The target is a protein-glutamate methylesterase from Sulfurimonas, possibly a single domain of it.

Target sequence: MLENSQLERVILIGASTGGPGQIEKIIKALPKLKHTTIIIAQHMALDFIASFVKRLGEHSSNSIHIIENALRLRAGEIYICQGITTIHSTNVGLEFHLTCSKEYKYNPDINALFSSFAPFVKSYKTLGIILTGIGDDGVSGCKELSLMGARTITQTQESAIVDGMPLRARQSIESIEIDDTNGIKNKIMEFCN

Starting nanobody, numbered sequentially along the chain: QVQLQESGGGLVQAGDSLRLSCAASGRTSSTEAYGWFRQAPGKEREFVAGIYRRVDTTHYADFVKGRFTISRDNVKNTVYLQMNSLKPEDTAVYYCAADALGFVEEFSDVADYWGQGTQVTVSS

All structures here are computed, and every change in binding reflects a prediction of the interface rather than a measurement.

## Candidate 1

Q: What do S30G in CDR1, V55S in CDR2 and E106D in CDR3 do to the starting design?

A: Predicted binding is weaker, so the start remains the reference. There, the binder's Ser30 rests against target Phe48, Val55 lies against target Ile134 and Val162, and Glu106 has no lasting partner. The candidate cannot be placed reliably, leaving its contacts unknown. A small polar serine may suit that hydrophobic pair poorly, but the edits cannot be separated.

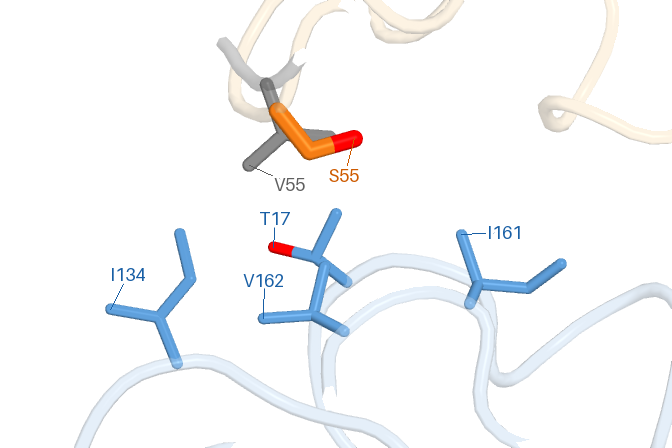
V55S overlaid on the earlier pose near target Thr17, Ile134, Ile161 and Val162, with the old side chain gray, the new one orange and target residues blue. Only one of the repeated predictions is pictured each time, with dashes for its possible hydrogen bonds; the text counts only contacts that most of the models share.

## Candidate 2

Q: How does the reference respond to R27G, Y52R, A100T and F103Y?

A: These edits are predicted to be very harmful and are dropped. Each alters an interface residue. Arg27 forms a salt bridge with target Asp47, Tyr52 covers target Thr17, Gly18 and Ile161, Ala100 meets target Phe48, and Phe103 sits among target Pro20, Gly21, Glu24, Phe52 and Arg55. No dependable pose emerges. Removing a charge pair while making hydrophobic contacts more polar could explain the loss.

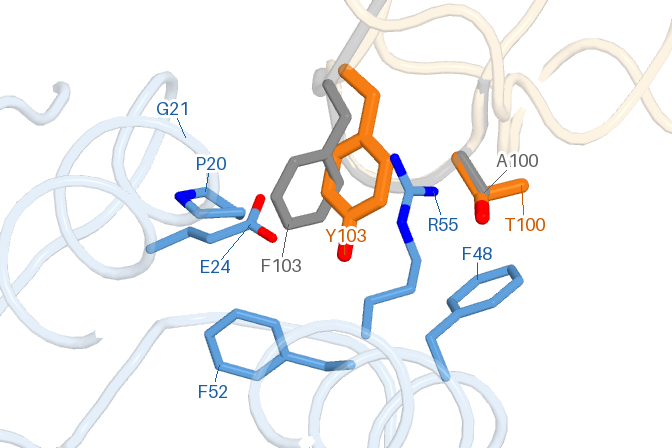
F103Y and A100T overlaid on the earlier pose, with target Pro20, Glu24, Phe48, Phe52 and Arg55.

## Candidate 3

Q: What happens when S30G accompanies A100L and L101M in CDR3?

A: The set is expected to help and becomes the reference. Where Ala100 reached only target Phe48, Leu100 also covers Met44, Ser51 and Phe52, the patch that the binder's Leu101 occupied. Met101 moves over to target Pro20, Glu24, Phe52 and Arg55, and forms a hydrogen bond between its backbone and that of target Gly21. Gly30 only grazes target Phe48. Fuller hydrophobic coverage of these helices plausibly contributes, though no edit is isolated.

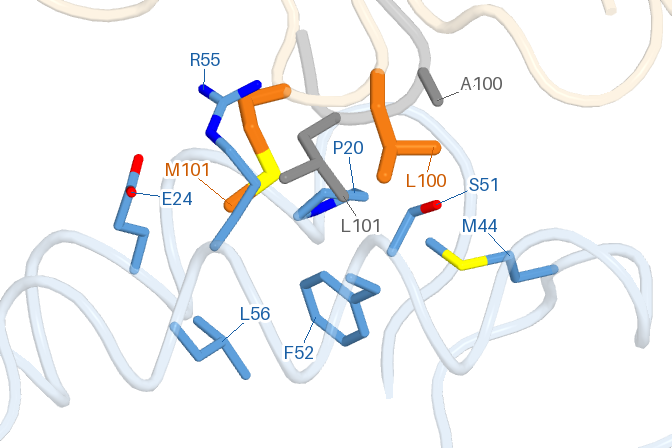
L101M and A100L, with the old binder overlaid on the new pose near target Pro20, Glu24, Met44, Ser51, Phe52 and Arg55.

## Candidate 4

Q: What is the effect of V110Y alone, further along CDR3?

A: It is predicted to be harmless, with no clear benefit, and the reference stays. Val110 has no persistent contact, whereas Tyr110 leans on target Arg55, and the binder's Met101 picks up target Phe48. Aromatic rings often pair well with arginine, but here the added contact makes little difference.

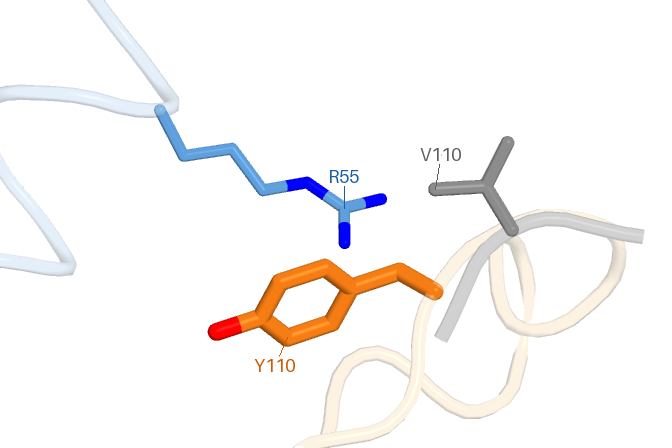
V110Y with target Arg55.

## Candidate 5

Q: And E106D by itself?

A: This edit is predicted to stabilize the complex and is carried forward. Glu106 lacks a regular partner, but Asp106 forms a salt bridge with target Lys28. The binder's Gln1 also reaches target Phe48. Since the charge is unchanged, the shorter side chain probably positions it better. With S30G and E106D both now in the reference, V55S looks the likeliest cause of candidate 1's loss, although the backgrounds differ.

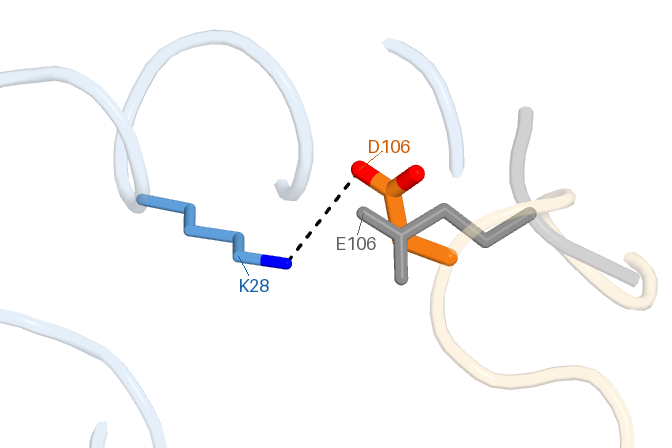
E106D and target Lys28, with the old binder overlaid on the new pose.

## Candidate 6

Q: What follows from combining T57V in CDR2 with the reversions G30S and M101L?

A: Predicted binding is much weaker, and none is kept. Ser30 regains target Phe48, while Val57 only brushes target Ile161, which Thr57 contacted fully. Leu101 returns to target Met44, Phe48 and Ser51, giving up methionine's site around Pro20, Glu24, Phe52, Arg55 and Leu56 and the backbone bond to Gly21. The binder's Val104 also leaves target Gly21. This rearrangement of CDR3 may outweigh small gains by Tyr52 and Val55 in CDR2.

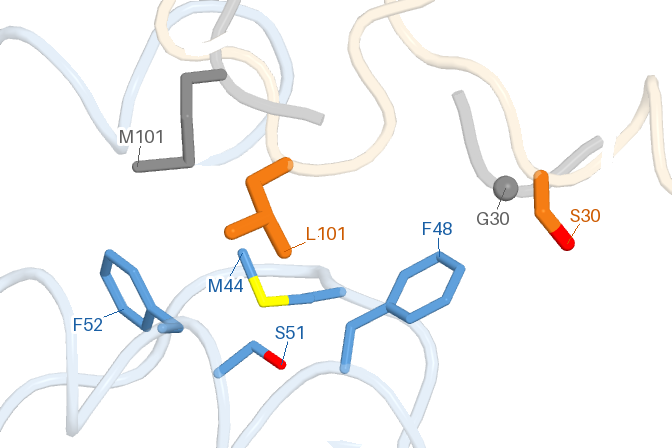
M101L and G30S, with the old binder overlaid on the new pose near target Met44, Phe48, Ser51 and Phe52.

## Candidate 7

Q: How do M101T, V104I, D106I and D112N, all in CDR3, fare?

A: They are expected to hurt badly and are set aside. In the reference, Met101 fills its site between the target's helices, Val104 touches target Gly21, and Asp106 and Asp112 pair with target Lys28 and Arg55, respectively. The candidate's position is too uncertain to read. Losing both negative charges and shortening residue 101 are plausible causes.

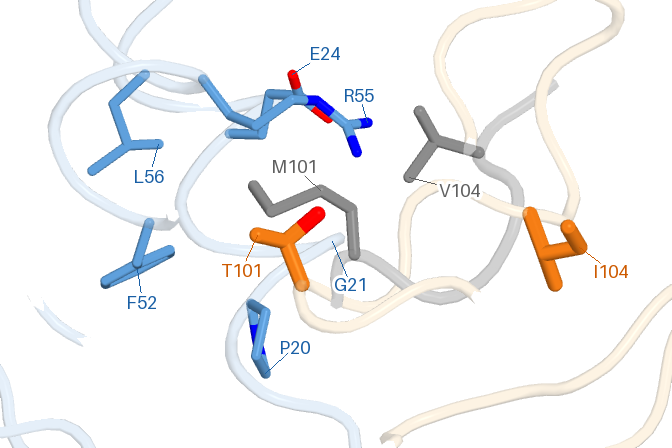
M101T and V104I overlaid on the earlier pose, with target Pro20, Gly21, Glu24, Phe52, Arg55 and Leu56.

## Candidate 8

Q: What comes of V55A, D106S and F107I?

A: The trio is predicted to destabilize the complex severely, so the reference holds. There, the binder's Val55 contacts target Thr17 and Val162, while Asp106 and Phe107 both engage target Lys28. The new contacts cannot be established, but alanine offers less hydrophobic surface, and the other edits remove the charge and ring that meet the lysine.

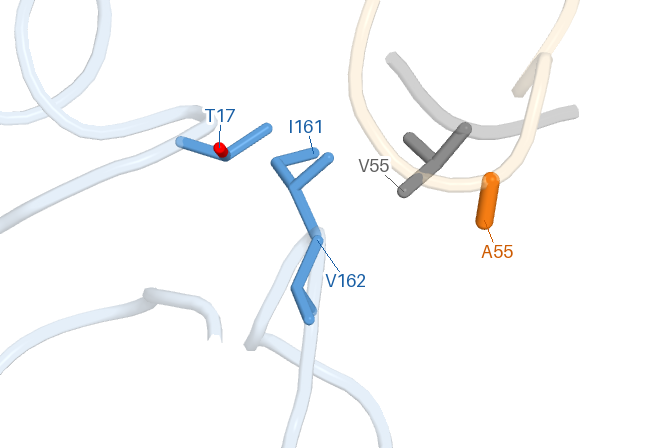
V55A overlaid on the earlier pose, with target Thr17, Ile161 and Val162.

## Candidate 9

Q: What about V55H, L100W, F107V and V110E?

A: Predicted binding is far weaker, and the edits are discarded. The binder's Val55 and Phe107 are again replaced, along with Leu100, which lies against target Ser51 and Phe52, and Val110, which skims target Arg55. With no trustworthy pose, explanations are tentative. Tryptophan may crowd the helix, and histidine may fit valine's niche poorly.

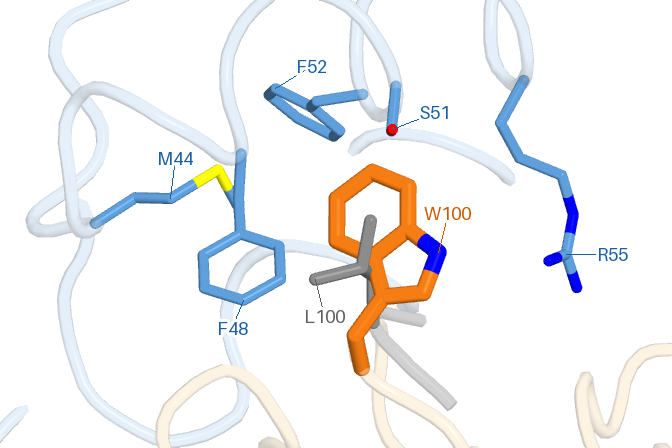
L100W with target Met44, Phe48, Ser51, Phe52 and Arg55.

## Candidate 10

Q: Where do M101Q, D112E and Y113V lead?

A: They are predicted to be very harmful and go no further. The pose shifts, and Gln101 leaves methionine's site for target Met44 and Phe48, hydrogen bonding to target Ser51. Glu112 does not keep aspartate's salt bridge with target Arg55, and position 113 has no stable contact before or after. The new hydrogen bond apparently cannot offset the lost packing and charge pair.

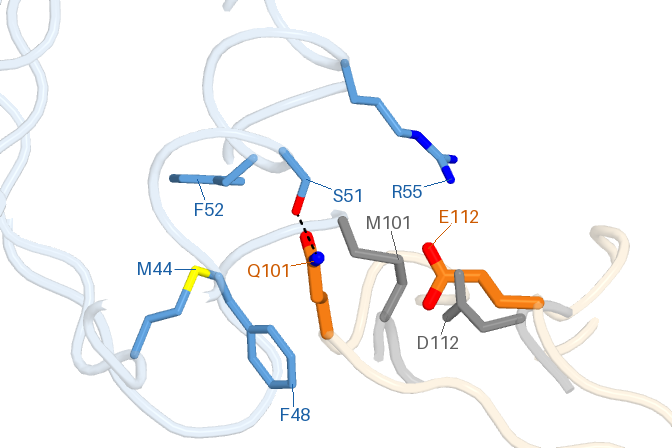
M101Q and D112E, with the old binder overlaid on the new pose near target Met44, Phe48, Ser51, Phe52 and Arg55.

## Candidate 11

Q: What results from G30Q, R54Y and L100I, one in each CDR?

A: The combination is expected to hurt greatly, leaving the reference unchanged. Glutamine adds bulk where Gly30 just reaches target Phe48. Tyrosine replaces Arg54, which hydrogen bonds to target Thr17, and isoleucine reshapes the side chain facing target Ser51 and Phe52. Any of these could matter, as the candidate finds no convincing placement.

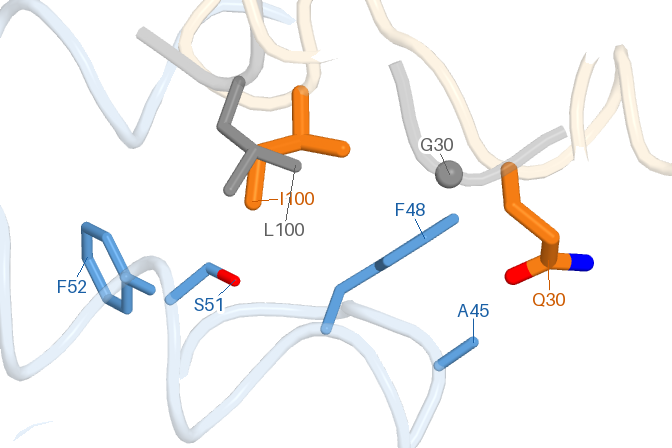
L100I and G30Q with target Ala45, Phe48, Ser51 and Phe52.

## Candidate 12

Q: What does G30S do on its own?

A: It is predicted to destabilize the complex, so glycine stays. Either residue makes only glancing contact with target Phe48, which does not explain the difference. The pose shifts, however. The binder's Glu32 loses target Pro20 and a hydrogen bond to the backbone of target Gly18, and Gln1 leaves target Phe48, while Tyr52 and Arg54 gain contacts. Glycine may let CDR1 adopt a shape that seats the binder better.

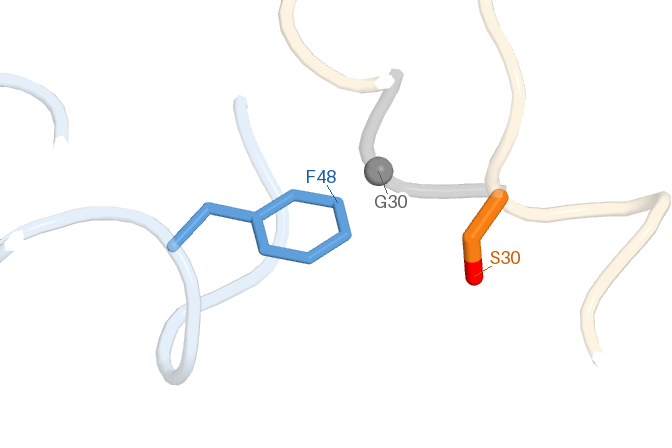
G30S with target Phe48.

## Candidate 13

Q: How does the design take R54L, D106T and D112S?

A: Predicted binding is about the same, and the reference is retained. The binder adopts a different pose. Leu54 trades arginine's hydrogen bond to target Thr17 for hydrophobic contact with target Ile134. Both aspartate salt bridges disappear, but Thr106 hydrogen bonds to target Arg55, while Ser112 has no regular partner. These charge pairs thus seem replaceable when another arrangement compensates.

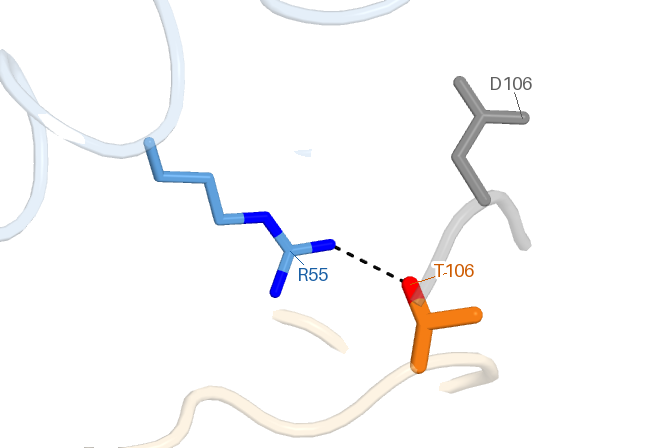
D106T and target Arg55, with the old binder overlaid on the new pose.

## Candidate 14

Q: What is the outcome of L100F, M101S and D112N?

A: These edits are predicted to destabilize the complex greatly and are not adopted. In a different pose, Phe100 meets target Phe48 instead of Ser51 and Phe52. Ser101 touches only target Met44, and Asn112 loses the salt bridge to target Arg55. Every candidate with a polar residue at 101 fares poorly, suggesting a need for hydrophobic bulk, though each carries other edits.

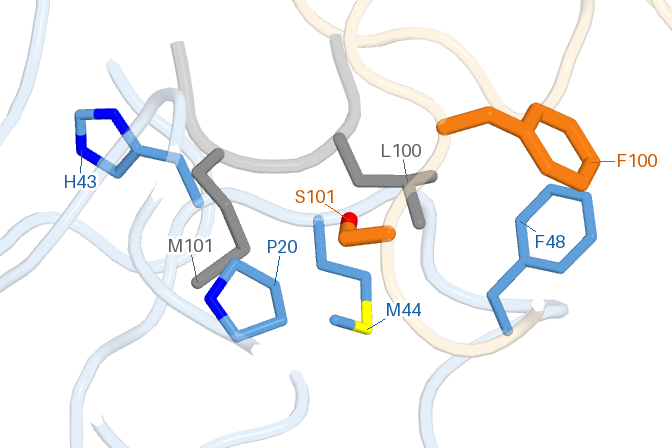
M101S and L100F, with the old binder overlaid on the new pose near target Pro20, His43, Met44 and Phe48.

## Candidate 15

Q: What happens with T31I, M101L, V104N and V110Y together?

A: Predicted binding is stronger, making this the new reference. Unlike in candidate 6, Leu101 keeps most of methionine's site, contacting target Pro20, Glu24, Phe52 and Arg55 and preserving the backbone bond to Gly21. Tyr110 meets target Arg55 more fully than valine, and the binder's Val55 gains target Ile134. Asn104 lets go of target Gly21, and neither residue at 31 holds a contact. V110Y was neutral in an earlier background, so the gain cannot be assigned to it.

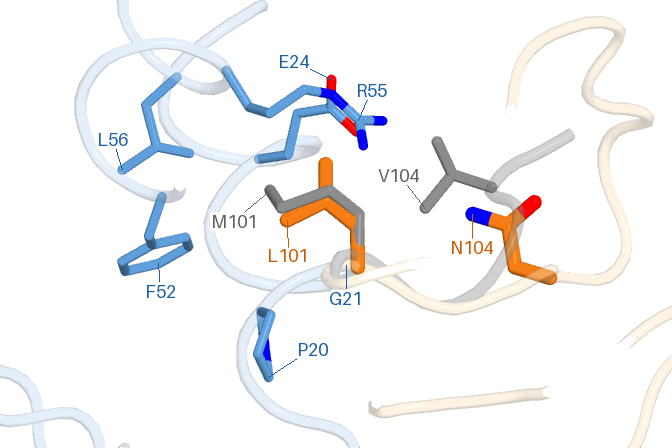
M101L and V104N with target Pro20, Gly21, Glu24, Phe52, Arg55 and Leu56.

## Candidate 16

Q: What do A33I, L100V and A111Y bring?

A: They are predicted to be helpful and are kept. Val100 retains target Phe48 but loses leucine's contact with Ser51. As the pose shifts, Leu101 gains target Met44 and Phe48, Tyr52 gains target Thr17, and Glu32 releases target Gly18 and Pro20. Positions 33 and 111 make no sustained target contact before or after. They may shape the loops, but the contacts do not show which edit helps.

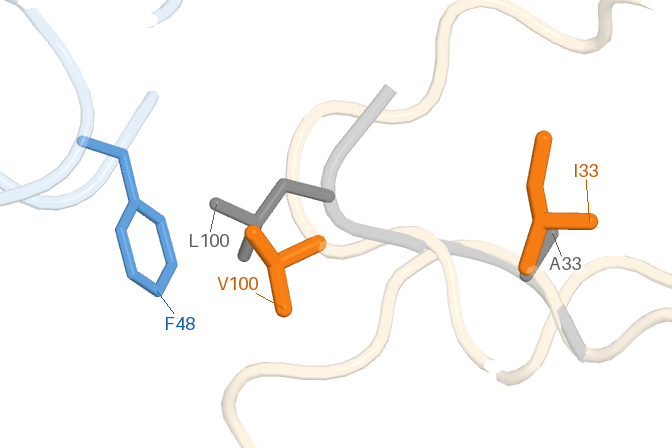
L100V and A33I near target Phe48, with the old binder overlaid on the new pose.

## What the predictions favor

Candidate 16 is the best overall, with a confidently modelled interface and far stronger predicted binding than the start. It carries S30G, T31I, A33I, A100V, V104N, E106D, V110Y and A111Y.

Final sequence: QVQLQESGGGLVQAGDSLRLSCAASGRTSGIEIYGWFRQAPGKEREFVAGIYRRVDTTHYADFVKGRFTISRDNVKNTVYLQMNSLKPEDTAVYYCAADVLGFNEDFSDYYDYWGQGTQVTVSS

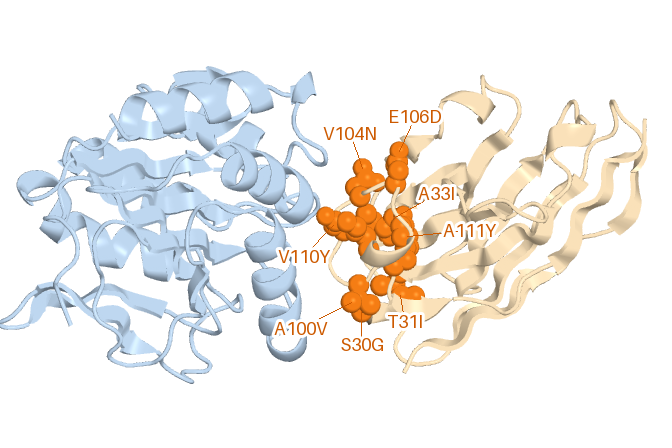
The final complex, with the target pale blue, the binder pale orange and side chains that differ from the start as orange spheres.

The predictions favor a hydrophobic CDR3 against the target's helices. That means valine or leucine at binder position 100 beside target Phe48, leucine or methionine at 101 near target Phe52, and Phe103 among target Pro20, Glu24, Phe52, Arg55 and Leu56. At the rim, Arg27 pairs with target Asp47, Asp109 pairs with target Arg55, and Tyr110 lies along that arginine while hydrogen bonding to target Glu24. The binder's Glu105 remains close to Glu24, a possible repulsion that is untested.

CDR2 holds the target's loops. Tyr52 covers target Thr17, Gly18 and Ile161, Arg54 and Thr57 hydrogen bond to target Thr17 and the Ile161 backbone, respectively, and hydrophobic Val55 fits against target Ile134 and Val162.

Single edits support glycine over serine at 30 and aspartate over glutamate at 106, although the Lys28 salt bridge is not among the final contacts. On the less certain evidence of combined edits, the predictions favor avoiding polar residues at 101, aromatic residues at 100, and replacements for Val55 or Phe107.